# Tuning a minibinder against a head decoration protein

The target is a head decoration protein, or possibly one domain of it. Its binding site is a patch of helices, strands and loops, with both hydrophobic and charged side chains.

Target sequence: MTSITETNNLGDLLKYEVSNLYSRDQITVAKGQNLKLGTVVGRDQDDLIKIINATATDGTQTAIGVIASDVNAKENTKAVIVTRIAMLADHAVVWPANITEEQKAAAVKQLEGRGIIIRKGV

Starting minibinder, 63 residues: QNAAFSAKDPRSMRANGALVRRGEREFAAQGGNPRDRRDFSAWLRRQYPDNPEFHAFLSILFQ

This is the structural model for those sequences.
Amino acid sequence: MTSITETNNLGDLLKYEVSNLYSRDQITVAKGQNLKLGTVVGRDQDDLIKIINATATDGTQTAIGVIASDVNAKENTKAVIVTRIAMLADHAVVWPANITEEQKAAAVKQLEGRGIIIRKGV
Amino acid sequence: QNAAFSAKDPRSMRANGALVRRGEREFAAQGGNPRDRRDFSAWLRRQYPDNPEFHAFLSILFQ
């Protein structure tokens, strides 16, 4: 693709990483997920990536990173997450619509444990 | 003062990242493989044996 949408640009989200070799993982997004670049994700018992769900018990309640591209997973679909040592712009991080401030704070802390920090812009 | 490592500090993150990038070049120049995360991490720890902040950073980066 030769174009990037004005609102879904990895450069707007990812402000620092050591190297994509170390900070990013190739993973599989679960069938049925429709993720925008910057969506906070967790991993279920089958190692499939889904949008973070703070009330889940299948592992997806724990934030492990953000998806690095838009993914509309009509089937289980390979994609990339930023999952270690990175600096993200707050305005470009995508959260579930119904997440509470307490749940968001917990997810932010989980990401910080992976060296992922979220910075507010000007 | 030597503070405990915090991967949350942007300046610390960038400084430790720079050590990894430098080490990547140096390790490769010695015939090492920086894609071998276990070997590379062990080599990096040996280059900076008295830097607990960097060791904590490596543990996060190469988990």
């Amino acid at each position: 693709m030769t174009s990037i949408t004005e609102t879904n640009n990895l450069g707007d989200l990812l402000k620092y990483e050591v190297s994509n070799l170390y900070s990013r993982d190739q993973i599989t997004v679960a069938k049925g997920q429709n993720l925008k670049l910057g969506t906070v994700v967790g991993r279920d018992q089958d190692d499939l990536i889904k949008i973070i769900n703070a009330t889940a018990t299948d592992g997806t309640q724990t934030a492990i990173g953000v998806i690095a591209s838009d993914v509309n997973a009509k089937e289980n679909t390979k994609a990339v997450i930023v999952t270690r040592i990175a600096m993200l712009a707050d305005h470009a991080v995508v959260w579930p619509a119904n997440i509470t401030e307490e749940q968001k704070a917990a997810a932010v802390k989980q990401l910080e444990g992976r060296g992922i920090i979220i910075r507010k812009g000007v | 003062q030597n503070a405990a490592f915090s991967a949350k500090d942007p300046r610390s993150m960038r400084a430790n990242g720079a050590l990894v990038r430098r080490g990547e070049r140096e390790f490769a120049a010695q015939g090492g493989n920086p894609r071998d995360r276990r070997d590379f991490s062990a080599w990096l720890r040996r280059q900076y044996p008295d830097n607990p902040e960097f060791h904590a950073f490596l543990s996060i980066l190469f988990q």

The structures and outcomes below are computed predictions, not measurements.

## Design 1

Mutating binder Pro10 to Glu and Glu24 to Met, both in helix 1, makes the design rank far better than the start. Pro10 lies against target Met87, Ile117 and Arg119; Glu10 keeps Met87 and forms a salt bridge with Arg119. Met24 gives up a hydrogen bond to target Tyr22 but rests against both Tyr22 and Ser19.

Charge pairing and a greasier neighbor for the tyrosine ring are both plausible gains, though their effects can't be separated here. Both mutations carry forward.

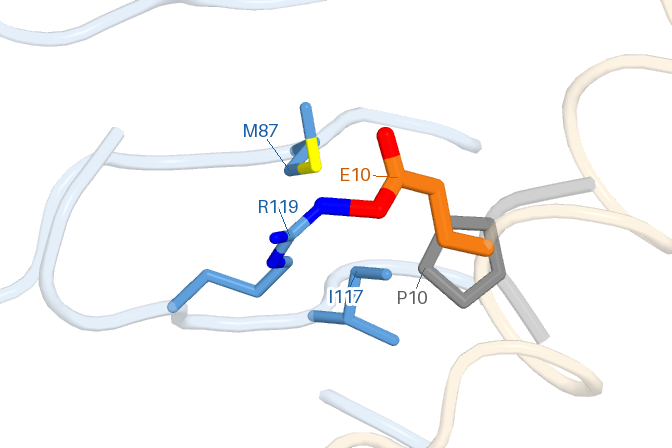
Pro10 to Glu beside target Met87, Ile117 and Arg119, with the old side chain gray, the new one orange and target residues blue. Each close-up shows one of several predicted models, with close polar atoms joined by dashes; the text counts only contacts that most of the models share.

## Design 2

With Asn2 to Leu, Arg14 to Lys, Arg35 to Leu and Arg37 to Asn, the binder ranks far worse than the best design so far. Position 2 stays off the target, while 14 and 35 still touch target Tyr16 and Leu21, respectively. Asn37 removes a positive charge near target Arg84, which ought to help, so the contacts don't explain the drop.

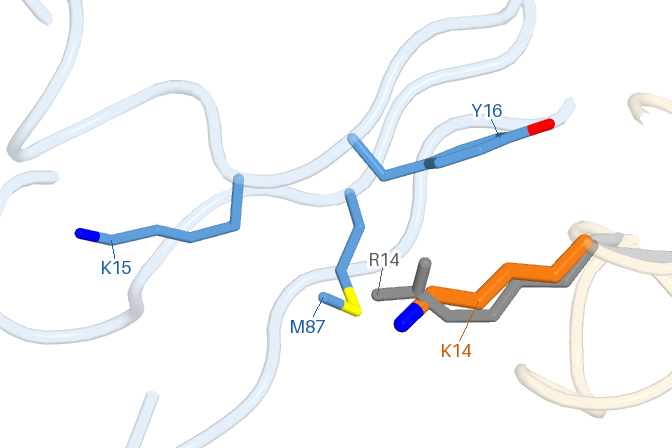
Arg14 to Lys near target Lys15, Tyr16 and Met87.

## Design 3

Changing binder Asn2 to Glu, Phe5 to Trp, Val20 to Ile and Gln63 to Tyr is predicted to diminish binding sharply. Glu2 has no steady partner, Trp5 reaches target Gly115, and Ile20 keeps target Val18. At the binder's end, Tyr63 trades packing against target Arg84 for a backbone hydrogen bond. The added bulk may fit poorly, but no culprit is clear.

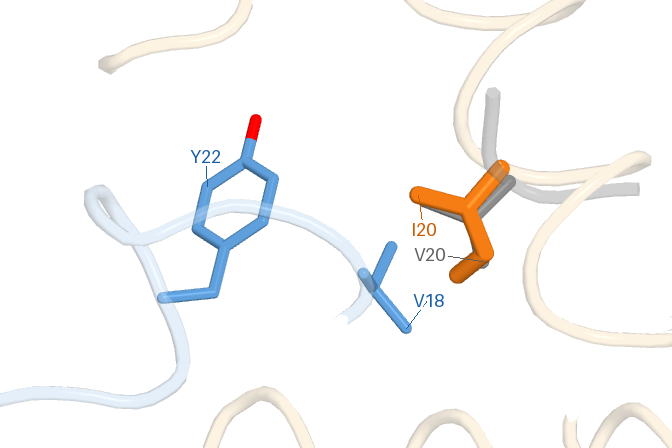
Val20 to Ile beside target Val18 and Tyr22.

## Design 4

Binder Asn2 to Asp, Phe5 to Met, Val20 to Ser and Phe57 to Ser together rank far worse. The model can't place this binder reliably, so only the old contacts offer clues. Val20 and Phe57 both cover target Val18, and Phe57 also meets Ile85. Small, polar serines would probably leave those hydrophobic side chains poorly buried.

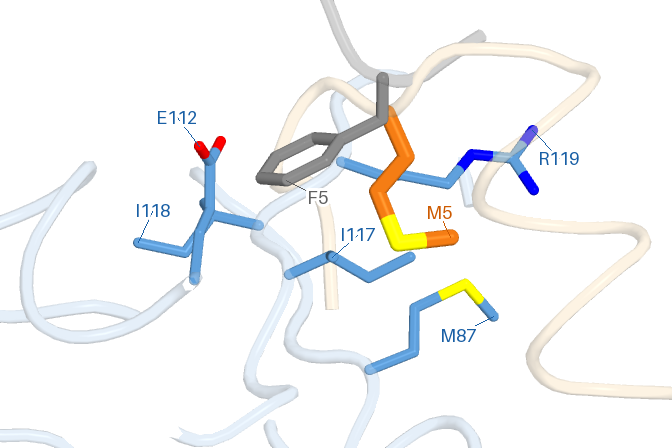
Phe5 to Met, overlaid on the earlier pose, near target Met87, Glu112 and Ile117.

## Design 5

The binder takes Phe5 to Leu, Arg35 to Lys, Ile60 to Met and Phe62 to Tyr, and is far less likely to bind, by the model. Its position becomes uncertain. Beforehand, Arg35 touches target Leu21, Ile60 meets Ile85 and Arg114, and Phe62 leans on Tyr22. Each swap keeps the broad chemistry, which suggests that exact shape matters somewhere in this set.

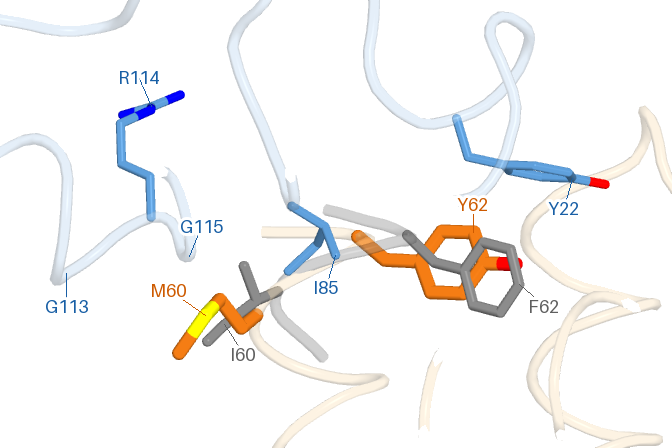
Ile60 to Met and Phe62 to Tyr with target Tyr22, Ile85 and Arg114.

## Design 6

Next come binder Arg14 to Val, Phe40 to Tyr, Ile60 to Asp and Leu61 to Val, which rank far worse. No dependable complex emerges. In helix 3, the original Ile60 and Leu61 share target Ile85, with Leu61 also reaching Val18 and Tyr22. Putting a charge there and shortening the leucine could spoil that hydrophobic fit, although the other mutations may contribute.

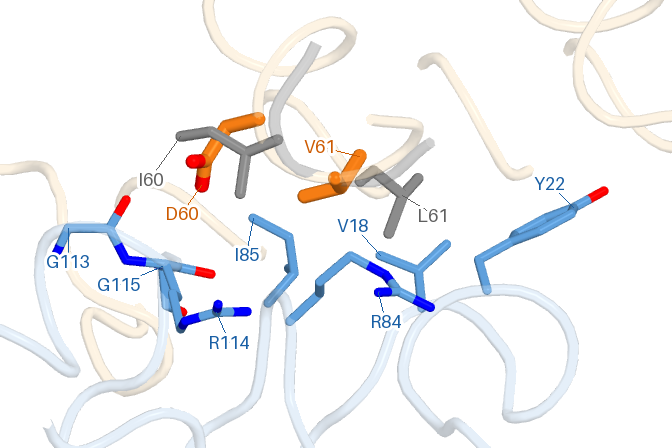
Leu61 to Val and Ile60 to Asp, overlaid on the earlier pose, with target Val18, Tyr22, Ile85 and Arg114.

## Design 7

Binder Ala7 to Pro, Lys8 to Arg, Asn16 to Tyr and Ala56 to Ser are together predicted to boost binding. None of these positions holds the target steadily in design 1. Now Pro7 nestles against target Glu112 and Gly115, Arg8 forms a salt bridge with Glu112, and binder Phe5 meets target Ile85. Tyr16 and Ser56 stay off the interface.

Proline may stiffen the opening loop while arginine anchors it, outweighing losses such as binder Met13's contacts with target Ala86 and Ile117. All four mutations carry forward.

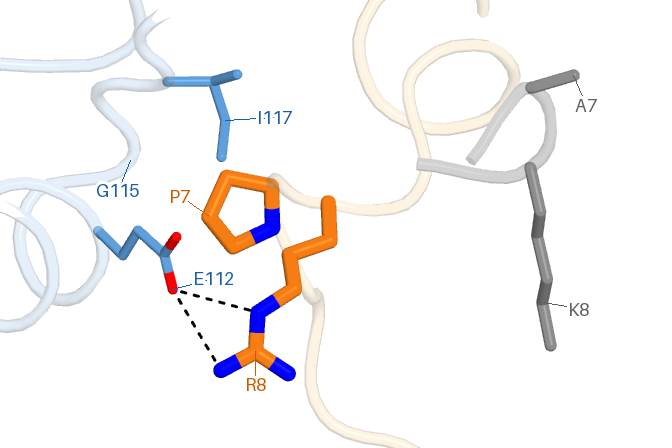
Ala7 to Pro and Lys8 to Arg near target Glu112, Gly115 and Ile117, with the old binder overlaid on the new pose.

## Design 8

Swapping binder Glu10 to Asp and Arg35 to Tyr leaves the ranking about the same. Asp10 keeps target Met87 and the salt bridge to Arg119, and Tyr35 touches target Leu21 as the arginine does. Either acid seems acceptable at position 10. Design 7 remains the best design so far.

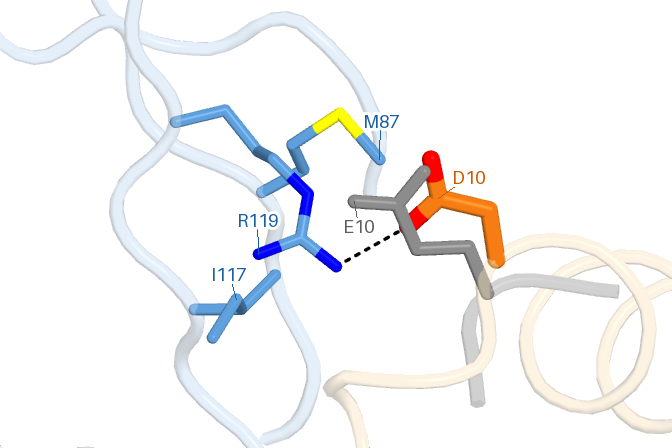
Glu10 to Asp beside target Met87, Ile117 and Arg119.

## Design 9

Mutating binder Phe5 to Met, Glu10 to Tyr, Arg37 to Ser and Phe40 to Leu gives a design that ranks far worse. Its placement is too uncertain to read new contacts. Tyrosine can't supply Glu10's charge for target Arg119. In helix 2, the smaller side chains may also lose Arg37's hydrogen bond to the target Leu21 backbone and Phe40's aromatic contact with Tyr22.

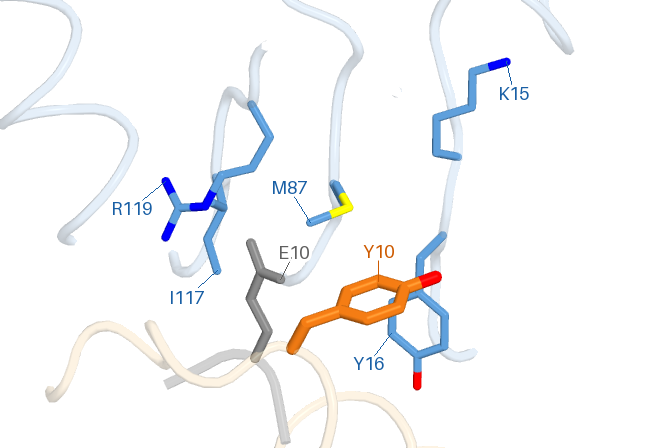
Glu10 to Tyr among target Tyr16, Met87, Ile117 and Arg119.

## Design 10

With binder Arg14 to Pro, Arg35 to Leu, Arg37 to Lys and Phe57 to Met, predicted binding falls steeply. Leu35 keeps target Leu21, but Lys37 loses the hydrogen bond to that residue's backbone while staying near the positive Arg84. Met57 holds target Ile85 but lets go of Val18. Pro14 adds a contact with target Met87, yet proline may distort helix 1.

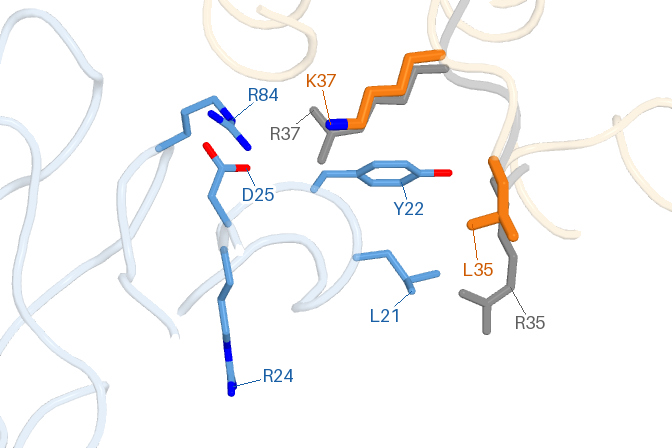
Arg37 to Lys and Arg35 to Leu near target Leu21, Tyr22 and Arg84.

## Design 11

Pro7 to Val, Arg8 to Tyr, Arg14 to Ala and Phe57 to His make the binder far less likely to bind, by the model. There is no trustworthy pose to inspect. Possible costs include Arg8's salt bridge to target Glu112, Arg14's long reach to Tyr16, and a more polar ring facing Val18 and Ile85.

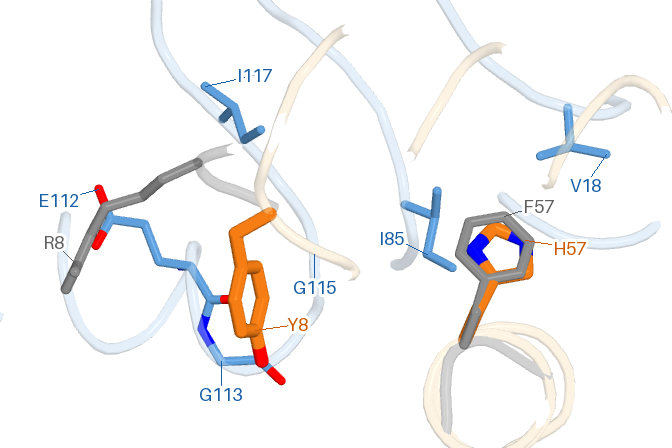
Arg8 to Tyr and Phe57 to His with target Val18, Ile85 and Glu112.

## Design 12

This binder carries Glu10 to Trp, Arg21 to Ile, Phe40 to Met and Leu61 to Asp, and ranks far worse. The model settles on no reliable arrangement. Asp61 is a natural suspect, since it puts a charge where leucine sits among target Val18, Tyr22 and Ile85. However, the acid facing target Arg119 and Phe40's ring against Tyr22 disappear too.

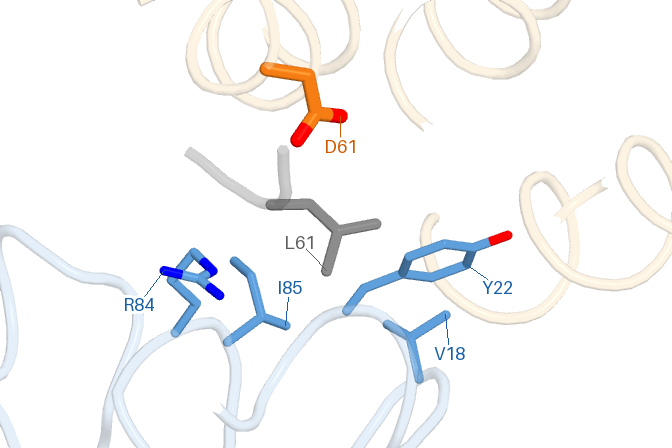
Leu61 to Asp, overlaid on the earlier pose, among target Val18, Tyr22, Arg84 and Ile85.

## Design 13

Binder Glu10 to Arg, Met13 to Gly, Phe57 to Tyr and Phe62 to Val are predicted to diminish binding. Arg10 still touches target Met87 and Arg119, but a like charge replaces the salt bridge. Gly13 only grazes target Tyr16 and loses Met87, Tyr57 loses Val18, and Val62 no longer holds Tyr22. Repulsion and thinner packing could both contribute.

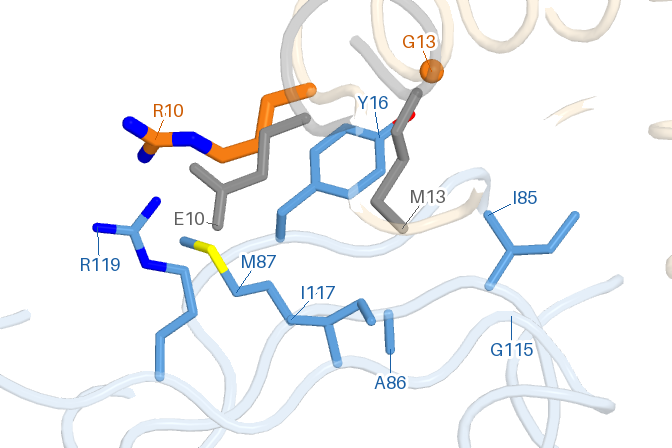
Glu10 to Arg and Met13 to Gly near target Tyr16, Met87 and Arg119.

## Design 14

After Val20 to Ala, Arg21 to Asp, Phe57 to Leu and Ile60 to Tyr, the binder ranks far worse. Where it would sit is unclear. Val20 normally covers target Val18 and Tyr22, and Phe57 covers Val18 and Ile85. Shrinking both, as in design 4, may hollow out the interface, though neither design isolates that pair.

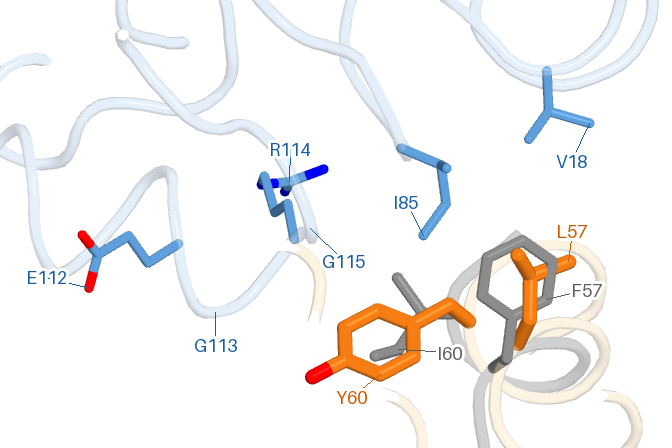
Ile60 to Tyr and Phe57 to Leu with target Val18, Ile85 and Arg114.

## Design 15

Reverting binder Met24 to Glu and changing Ile60 to Tyr ranks worse. Glu24 regains its hydrogen bond to target Tyr22 but loses Ser19. Tyr60 keeps target Ile85 and Arg114 and adds Gly113 and Gly115, while binder Pro7 slips off target Glu112. Extra contacts need not mean a better fit: burying polar groups costs them their water, which could count against either mutation.

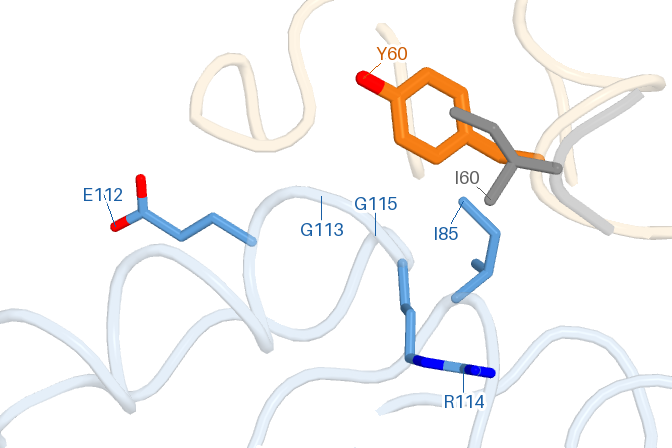
Ile60 to Tyr beside target Ile85, Gly113, Arg114 and Gly115.

## Design 16

Binder Gln1 to Asn, Ala3 to Asp, Ala4 to Val and Asp39 to Ala together rank better, and all are kept. These positions, in the opening loop and helix 2, make no lasting target contact before or after. Elsewhere, binder Leu61 loses its backbone hydrogen bond to target Arg84. The contacts don't account for the gain.

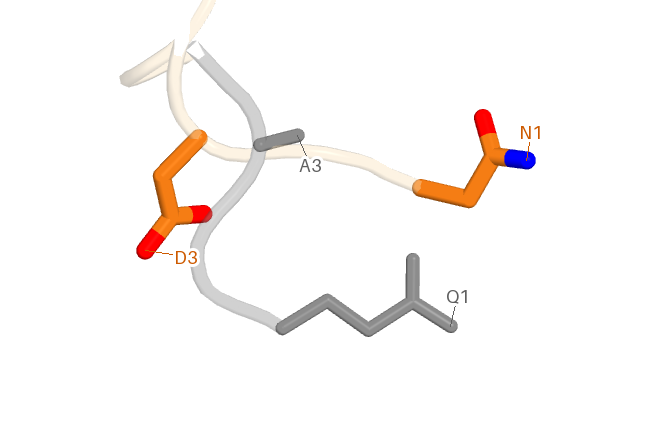
Gln1 to Asn and Ala3 to Asp, with the old binder overlaid on the new pose and no target residue close enough to draw.

## What the target wants

The overall best is design 16, which combines the mutations of designs 1, 7 and 16. It ranks far better than the start, and its interface is confidently predicted.

Final sequence: NNDVFSPRDERSMRAYGALVRRGMREFAAQGGNPRDRRAFSAWLRRQYPDNPEFHSFLSILFQ

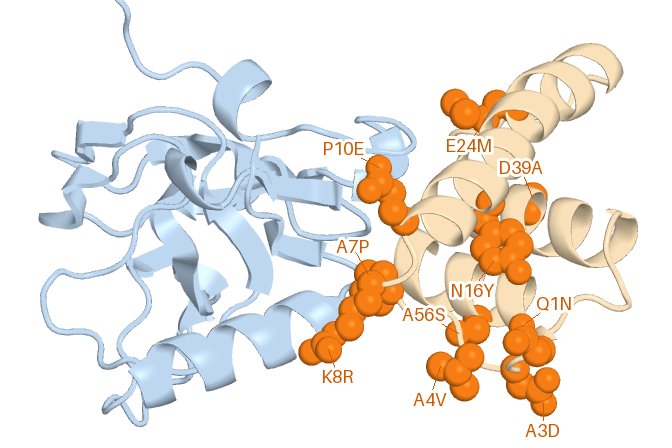
The final complex, with the target pale blue, the binder pale orange and side chains that differ from the start as orange spheres.

Mutations always come in groups here, so preferences at single positions are inferences. The predictions favor hydrophobic cover for target Val18, Tyr22 and Ile85: aliphatic side chains at binder positions 20, 60 and 61, methionine at 24, and phenylalanines at 5, 40, 57 and 62.

Around that core, they favor binder Pro7 and Arg8 by target Glu112, long side chains at 13 and 14 against target Tyr16, and arginines at 21 and 37 that hydrogen-bond to the target backbone. Binder position 10 does best with an acid, although its salt bridge to target Arg119 is not a steady feature of the final model. Position 35 appears to accept arginine or tyrosine against target Leu21.

The predictions argue against shrinking the core side chains or making them polar, putting a positive or bulky aromatic residue at position 10, and assuming that several conservative interface swaps will be harmless together.